An arginine on one of the target's helices stood out at this site, with residues from both CDR1 and CDR3 of the starting nanobody gathered around it. The target was a VapC family toxin from a type II toxin-antitoxin system of Sphaerotilaceae, and the binder was a 116-residue VHH.

Target sequence: MNVLTLDASAAAAWLLPDEASDAADLLYQQVLGQQTRLQAPGLWSWEVGNLLRMAARRGRLSDADCTQAIAQLGRAQVQLEGPPDEARMQTTLTLARQAVLTYYDASYLEQALRTGTGLATKDSALRQAALRAGVPCIPL

Starting nanobody: EVQLVESGGGLVQAGGSLRLSCAASGSIGSILNSGWYRQAPGKQRVVVASIFSGGLIIYSNSVKGRFTISRDNAKNTVYLQMNSLKPEDTAVYYCWLVEENDNEYWGQGTQVTVSS

Structure prediction before any mutation:
């Protein structure tokens, strides 16, 4: 079983037609086929909710499309972590500083490092920081 | 040509200890980050310990409290002290480093086998 840490930009490739890619579709099929399991910090759900709301405001998705997108995400069964304790927050903040990331982006990298997973992201700054930290990034 | 050479692997009983070393041969610049990953048969590779240029160290949960990473910058050498070894620690262990100019290097790996 392959386990990957996922950020919101990677999920956008499944949900927004203008961000689709063959690599993202392959990942989604691997998840549905239980060849790959996905995890993320709890903040991921908030970021994806905002992504859908902004896409609807900009006319990229209808309200019905957003409902279907939430169902599509539910089928992926992304395992979410609960809120960090103080020690994890300190580590994430230090990592953000040393890797030159936002705190939110560092939270994804911290989880990948702590759990020993690869990372699925389309964010270039996060991808580069992950590679510099020895975390493999899945093409999307 | 820069090569990373791992040493210190072997066969050990559960509960035992090993110390891995990873030395850079050749001309290497300033090290940004370094660490160890492992790959067990039929499994994907996973990062087990990372050390950043600013001194931050992150361990995976599977090894935290049992393994200690350190670096000797004068010798361009990274170490992994592995204590309280378990059969599930059996894997090929690879070191890696990244220079500040983003050149990446990986070792050939050293086998660690932990018998029950």

That arginine was R132. Nearby, the binder's CDR2 lay across target residues T91, T94, L95, Q98 and L113. Numbering runs sequentially along each chain, without an antibody scheme, and every replacement was in the binder. All structures and effects here were computed, and none was measured by experiment.

The first variant combined G54A and W96Y. In CDR2, the backbone of G54 hydrogen bonded to target Q98, while W96 in CDR3 rested on target A133 and G134. Once both replacements were introduced, the predicted interaction weakened. No reliable bound structure emerged, so the loss could not be traced to either the added methyl group or the smaller ring.

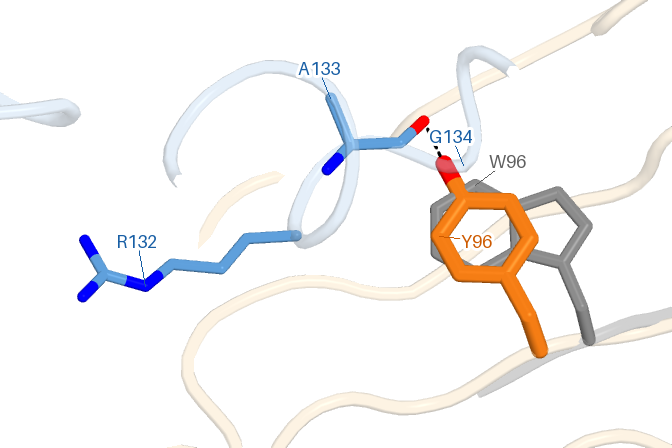
W96Y, with the old side chain in gray, the new one in orange and target residues R132, A133 and G134 in blue. In every panel, a dashed line is a polar contact in that particular model; a bond that most other predictions lack is treated as absent in the text.

V98Q changed a CDR3 valine that leaned against target R132. Compared with the baseline, still the starting design, its predicted binding was judged far worse. The glutamine's contacts could not be established, but a compact nonpolar group may suit the arginine's aliphatic stem better than a longer amide does.

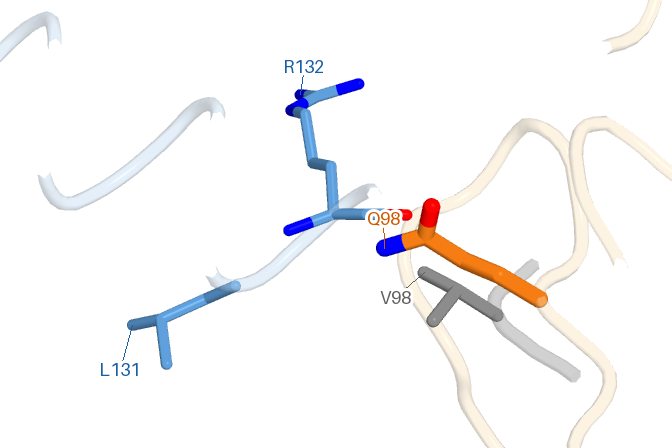
V98Q beside target residues L131 and R132.

F52Q replaced the CDR2 ring that sat among target L95, L113 and A133. Modelled binding went down sharply, and the complex could not be placed with confidence. Those target side chains are all nonpolar, so glutamine probably gave up hydrophobic contact while bringing an amide with few partners.

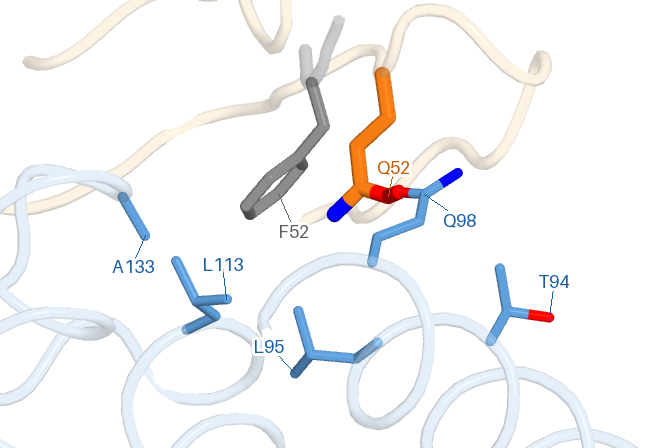
F52Q with target residues L95, Q98, L113 and A133.

N33Y and I58Y came together. N33 in CDR1 touched target R132 and hydrogen bonded to its backbone, and I58 in CDR2 contacted target T91 and L113. Introducing the tyrosines was predicted to lower binding greatly. There was no dependable geometry to inspect, and although either ring might have crowded the interface, their effects could not be separated.

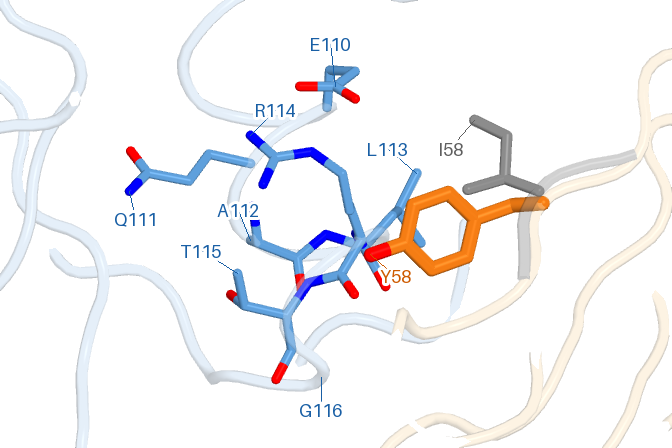
I58Y laid onto the earlier design's pose, near target residues E110, L113 and R114.

L56G removed a CDR2 side chain that lay against target T94 and L95. By the prediction, this was likely a major setback. The binding arrangement became uncertain, plausibly because glycine both left that helix surface uncovered and loosened the loop.

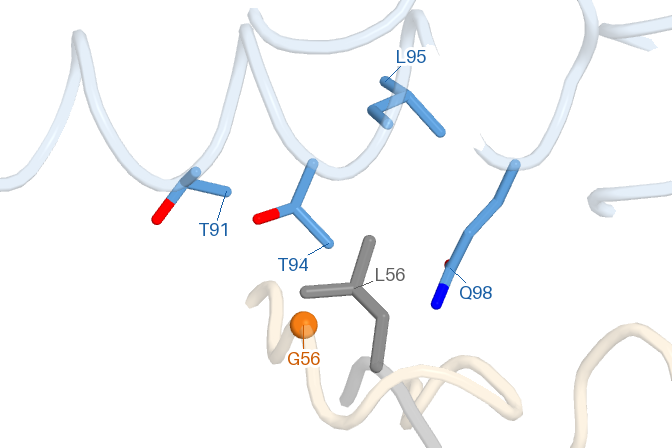
L56G facing target residues T91, T94, L95 and Q98.

S50P altered a CDR2 serine that only grazed target L113 and A133. Once proline was introduced, the computed interaction strengthened, and this variant became the baseline. P50 settled against target L113, and the backbone of binder L56 gained a hydrogen bond to target Q98. The nonpolar ring probably matched the leucine better than a hydroxyl had, and it may also have steadied CDR2.

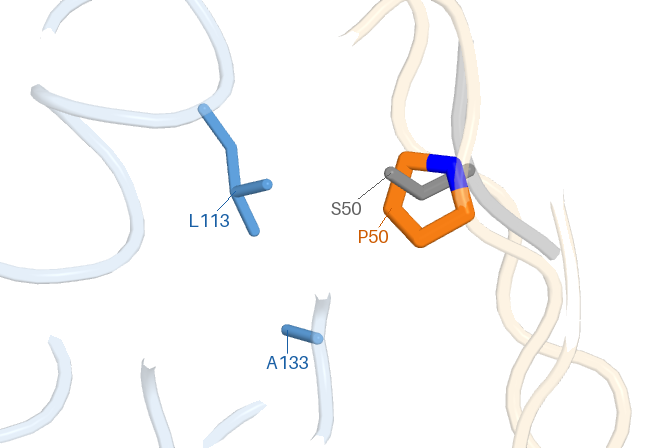
S50P next to target residues L113 and A133.

On that background, L56I reshaped the leucine that covered target T94 and L95 and bonded through its backbone to Q98. Its modelled binding was judged worse than the baseline's. Isoleucine kept those contacts and also touched target Q98, which gained a hydrogen bond from the backbone of binder G55. However, binder Y37 lost its packing and hydrogen bond with target G134, and binder D102 lost its hydrogen bond to target Q128. Branching nearer the backbone may have shifted the nanobody, trading distant contacts for local ones.

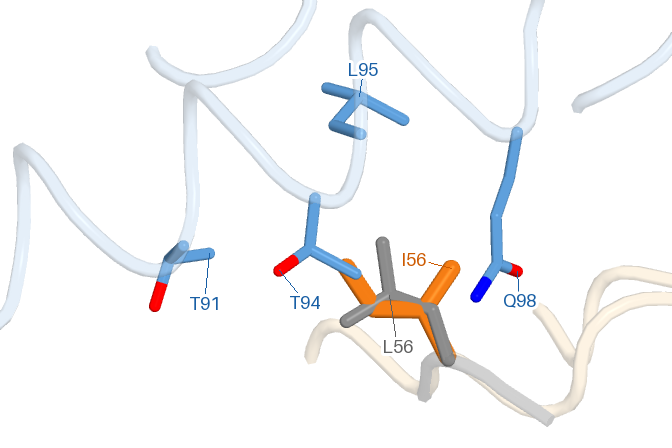
L56I alongside target residues T94, L95 and Q98.

I58Q put an amide where isoleucine now touched target T91, L95 and L113. Predicted binding went down. Of those contacts, glutamine retained only L113, suggesting that a branched hydrocarbon was better at spanning this largely nonpolar patch.

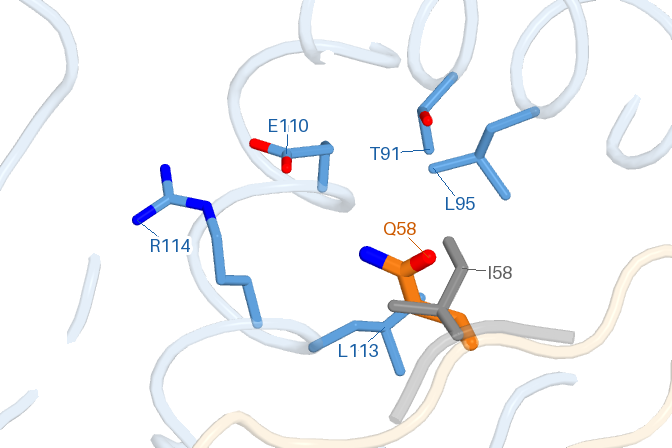
I58Q with target residues T91, L95 and L113.

I58M revisited the same isoleucine, this time with Y59K at a neighboring tyrosine that just brushed target L113 and R114. Introducing the pair was expected to lower binding. M58 reached target T91, E110 and L113 but missed L95, and K59 only skimmed target R114. Lost contact with L95 was common to this variant and I58Q, which makes it a plausible cause, although the lysine could also have contributed.

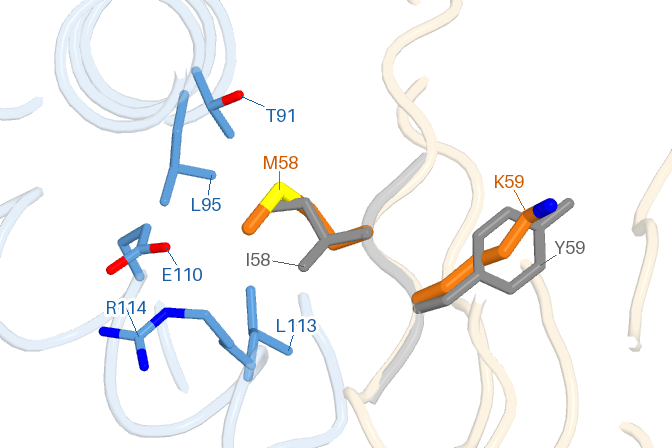
I58M and Y59K near target residues T91, L95, E110, L113 and R114.

G54V and Y59W enlarged both the glycine whose backbone bonded to target Q98 and the tyrosine at the edge of target L113 and R114. The combination was predicted to be a large setback. V54 pressed against Q98 without the hydrogen bond, and W59 hardly met R114. Binder L56 also lost its bond to Q98, and binder Y37 came away from target G134. Valine may have distorted a turn suited to glycine, though it was not tested alone.

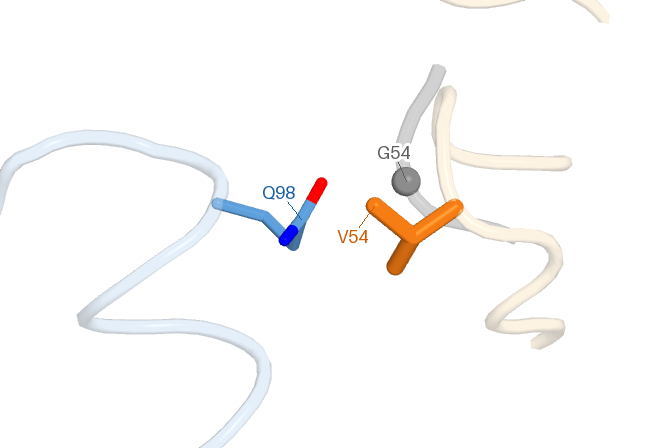
G54V beside target residue Q98.

D102N neutralized a CDR3 aspartate that formed a salt bridge with target R132 and a hydrogen bond with target Q128. With asparagine in place, the modelled interaction persisted essentially unaltered, and the replacement was not kept. N102 hydrogen bonded to R132 instead, so a neutral polar partner apparently served about as well as a charged one.

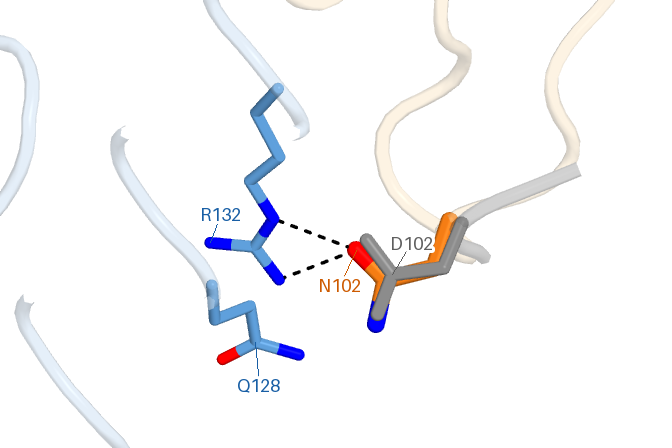
D102N with target residues Q128 and R132.

G55N added a side chain to a CDR2 glycine in marginal contact with target Q98. Its computed binding was judged about equivalent, so the baseline stood. Asparagine stayed just as peripheral, which may explain why it was tolerated. Binder N33 stopped packing against target R132 and binder Y37 lost its contacts with target G134, at no evident net cost.

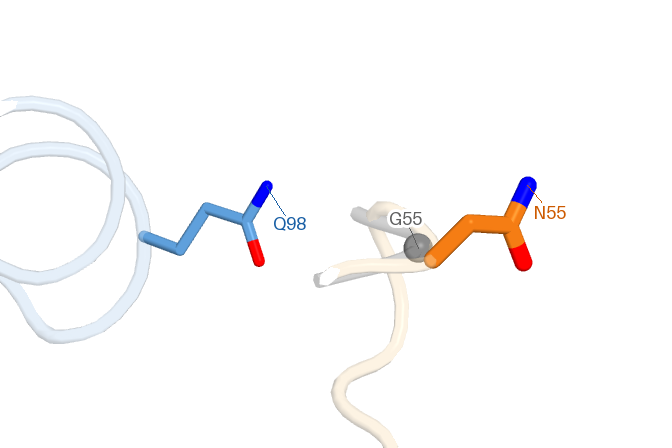
G55N near target residue Q98.

P50Y exchanged the proline resting on target L113 for a large aromatic residue. Expected binding fell steeply, and no trustworthy complex was obtained. Since serine had been accommodated here and proline had done better, the simplest inference was that tyrosine did not fit.

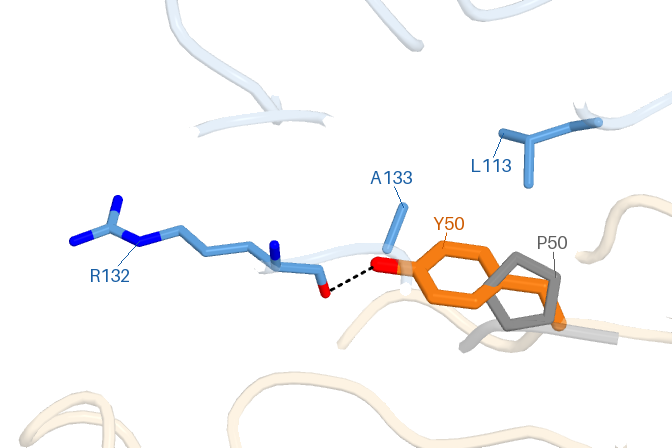
P50Y among target residues L113, R132 and A133.

L56K placed a charge at the leucine that covered target T94 and L95 and made a backbone bond to Q98. In the prediction, it was a severe setback. Lysine held on to T94 alone, and the backbones of binder positions 54 and 56 both lost their bonds to Q98. Taken with the glycine and isoleucine results, this suggested that the position depended on leucine's shape as well as its nonpolar character.

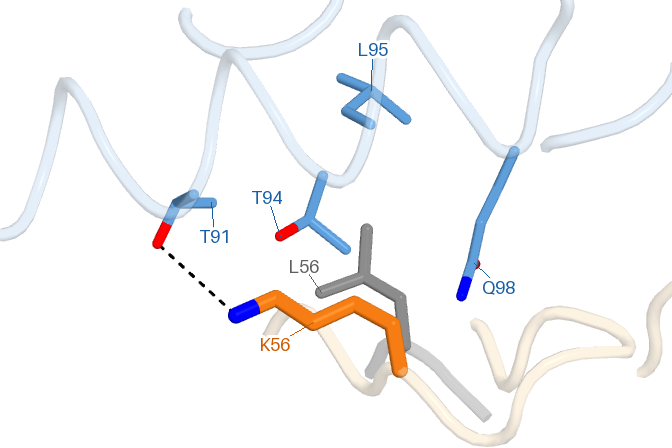
L56K facing target residues T94, L95 and Q98.

S53P in CDR2 and E99D in CDR3 changed residues that had no consistent contact with the target. Once they were introduced, the predicted interaction strengthened, and both joined S50P in the baseline. P53 lightly touched target Q98, while D99 remained out of contact. Binder F52 now reached target A99, the G55 backbone bonded to target Q98, and binder W96 bonded to the backbone of target R132. In exchange, binder L32 left target R132 and binder Y37 left target G134. Proline may have fixed the CDR2 turn in a helpful shape, but neither replacement could be credited separately.

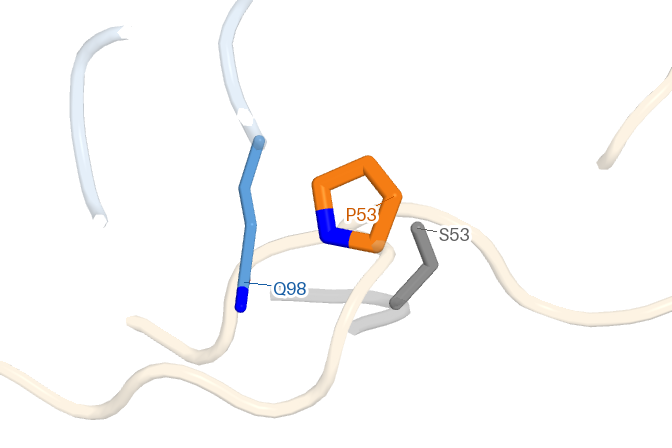
S53P next to target residue Q98.

N33E and P53L then replaced the asparagine lying against target R132 and the proline just within reach of target Q98. Introducing them was computed to lower binding substantially, and the bound geometry was left unresolved. Glutamate near arginine looks attractive on paper, but any such attraction was evidently not enough. A poor fit at position 33, a looser turn at 53, or both could have been responsible.

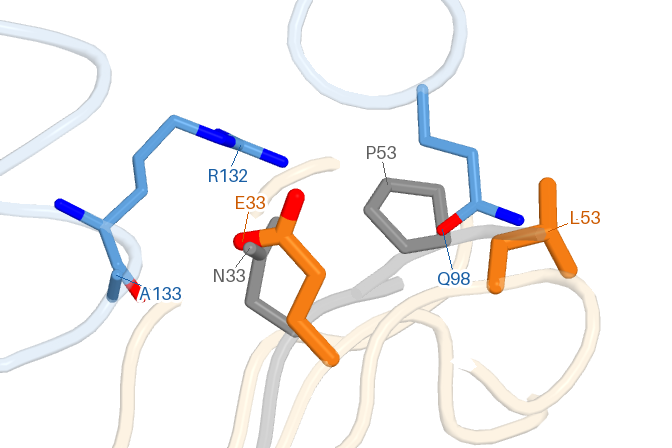
N33E and P53L with target residues Q98, R132 and A133.

E104K reversed the charge of a CDR3 residue that made no sustained contact with the target. It was predicted to be an improvement and was carried forward. Lysine made no sustained contact either, so the contacts did not explain the gain. Longer-range electrostatics or an effect on the CDR3 conformation remained possibilities.

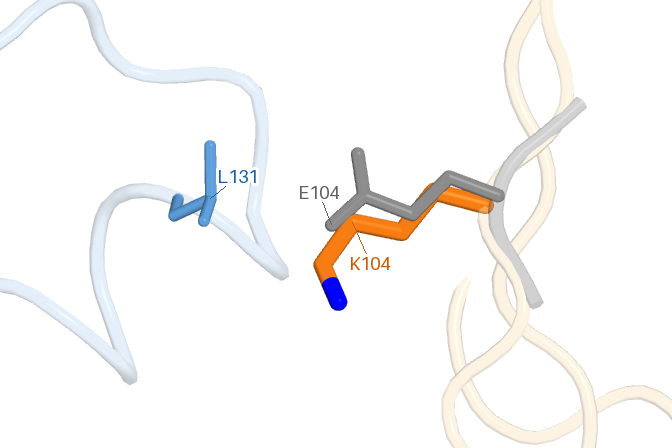
E104K shown with target residue L131.

The best design overall carried S50P, S53P, E99D and E104K. Its predicted binding was far better than that of the starting nanobody, and its interface was modelled with confidence.

Final nanobody: EVQLVESGGGLVQAGGSLRLSCAASGSIGSILNSGWYRQAPGKQRVVVAPIFPGGLIIYSNSVKGRFTISRDNAKNTVYLQMNSLKPEDTAVYYCWLVDENDNKYWGQGTQVTVSS

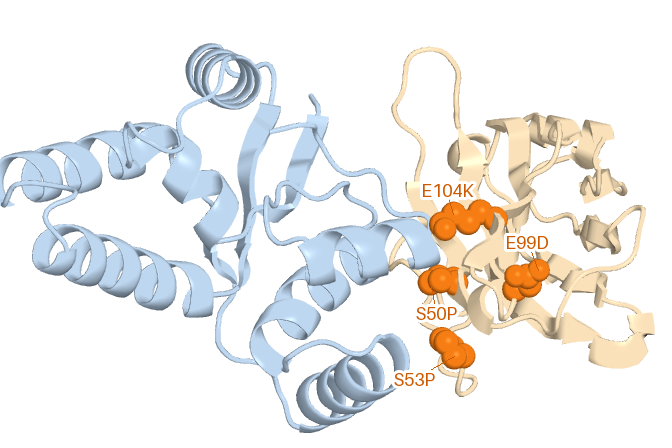
The whole final complex, with the target in pale blue, the binder in pale orange and the side chains that differ from the start as orange spheres.

For a binder against this site, the predictions favored a closely fitted nonpolar CDR2 over target T91, T94, L95, A99, L113 and A133. That meant an aromatic ring at binder position 52, leucine at 56, isoleucine at 58 and a compact proline at 50. They also favored a turn that offered the backbones of binder G54, G55 and L56 to target Q98, with P53 lying alongside. The framework extended this surface in the final model, with binder R45, V46 and V47 against the target's loops and binder N61 paired backbone to backbone with target R114, although those positions were never varied.

Around target R132, the favored arrangement kept binder N33 and the small nonpolar V98, with W96 over target A133 and G134. Binder position 102 could take either aspartate or asparagine, and lysine was preferred to glutamate at 104 despite having no steady partner. The predictions argued against polar or charged side chains at 52, 56, 58 and 98, against removing or rebranching the leucine at 56, and against bulk at 50. Replacing N33, P53, G54 or W96 also looked unfavorable, though that evidence came only from paired replacements.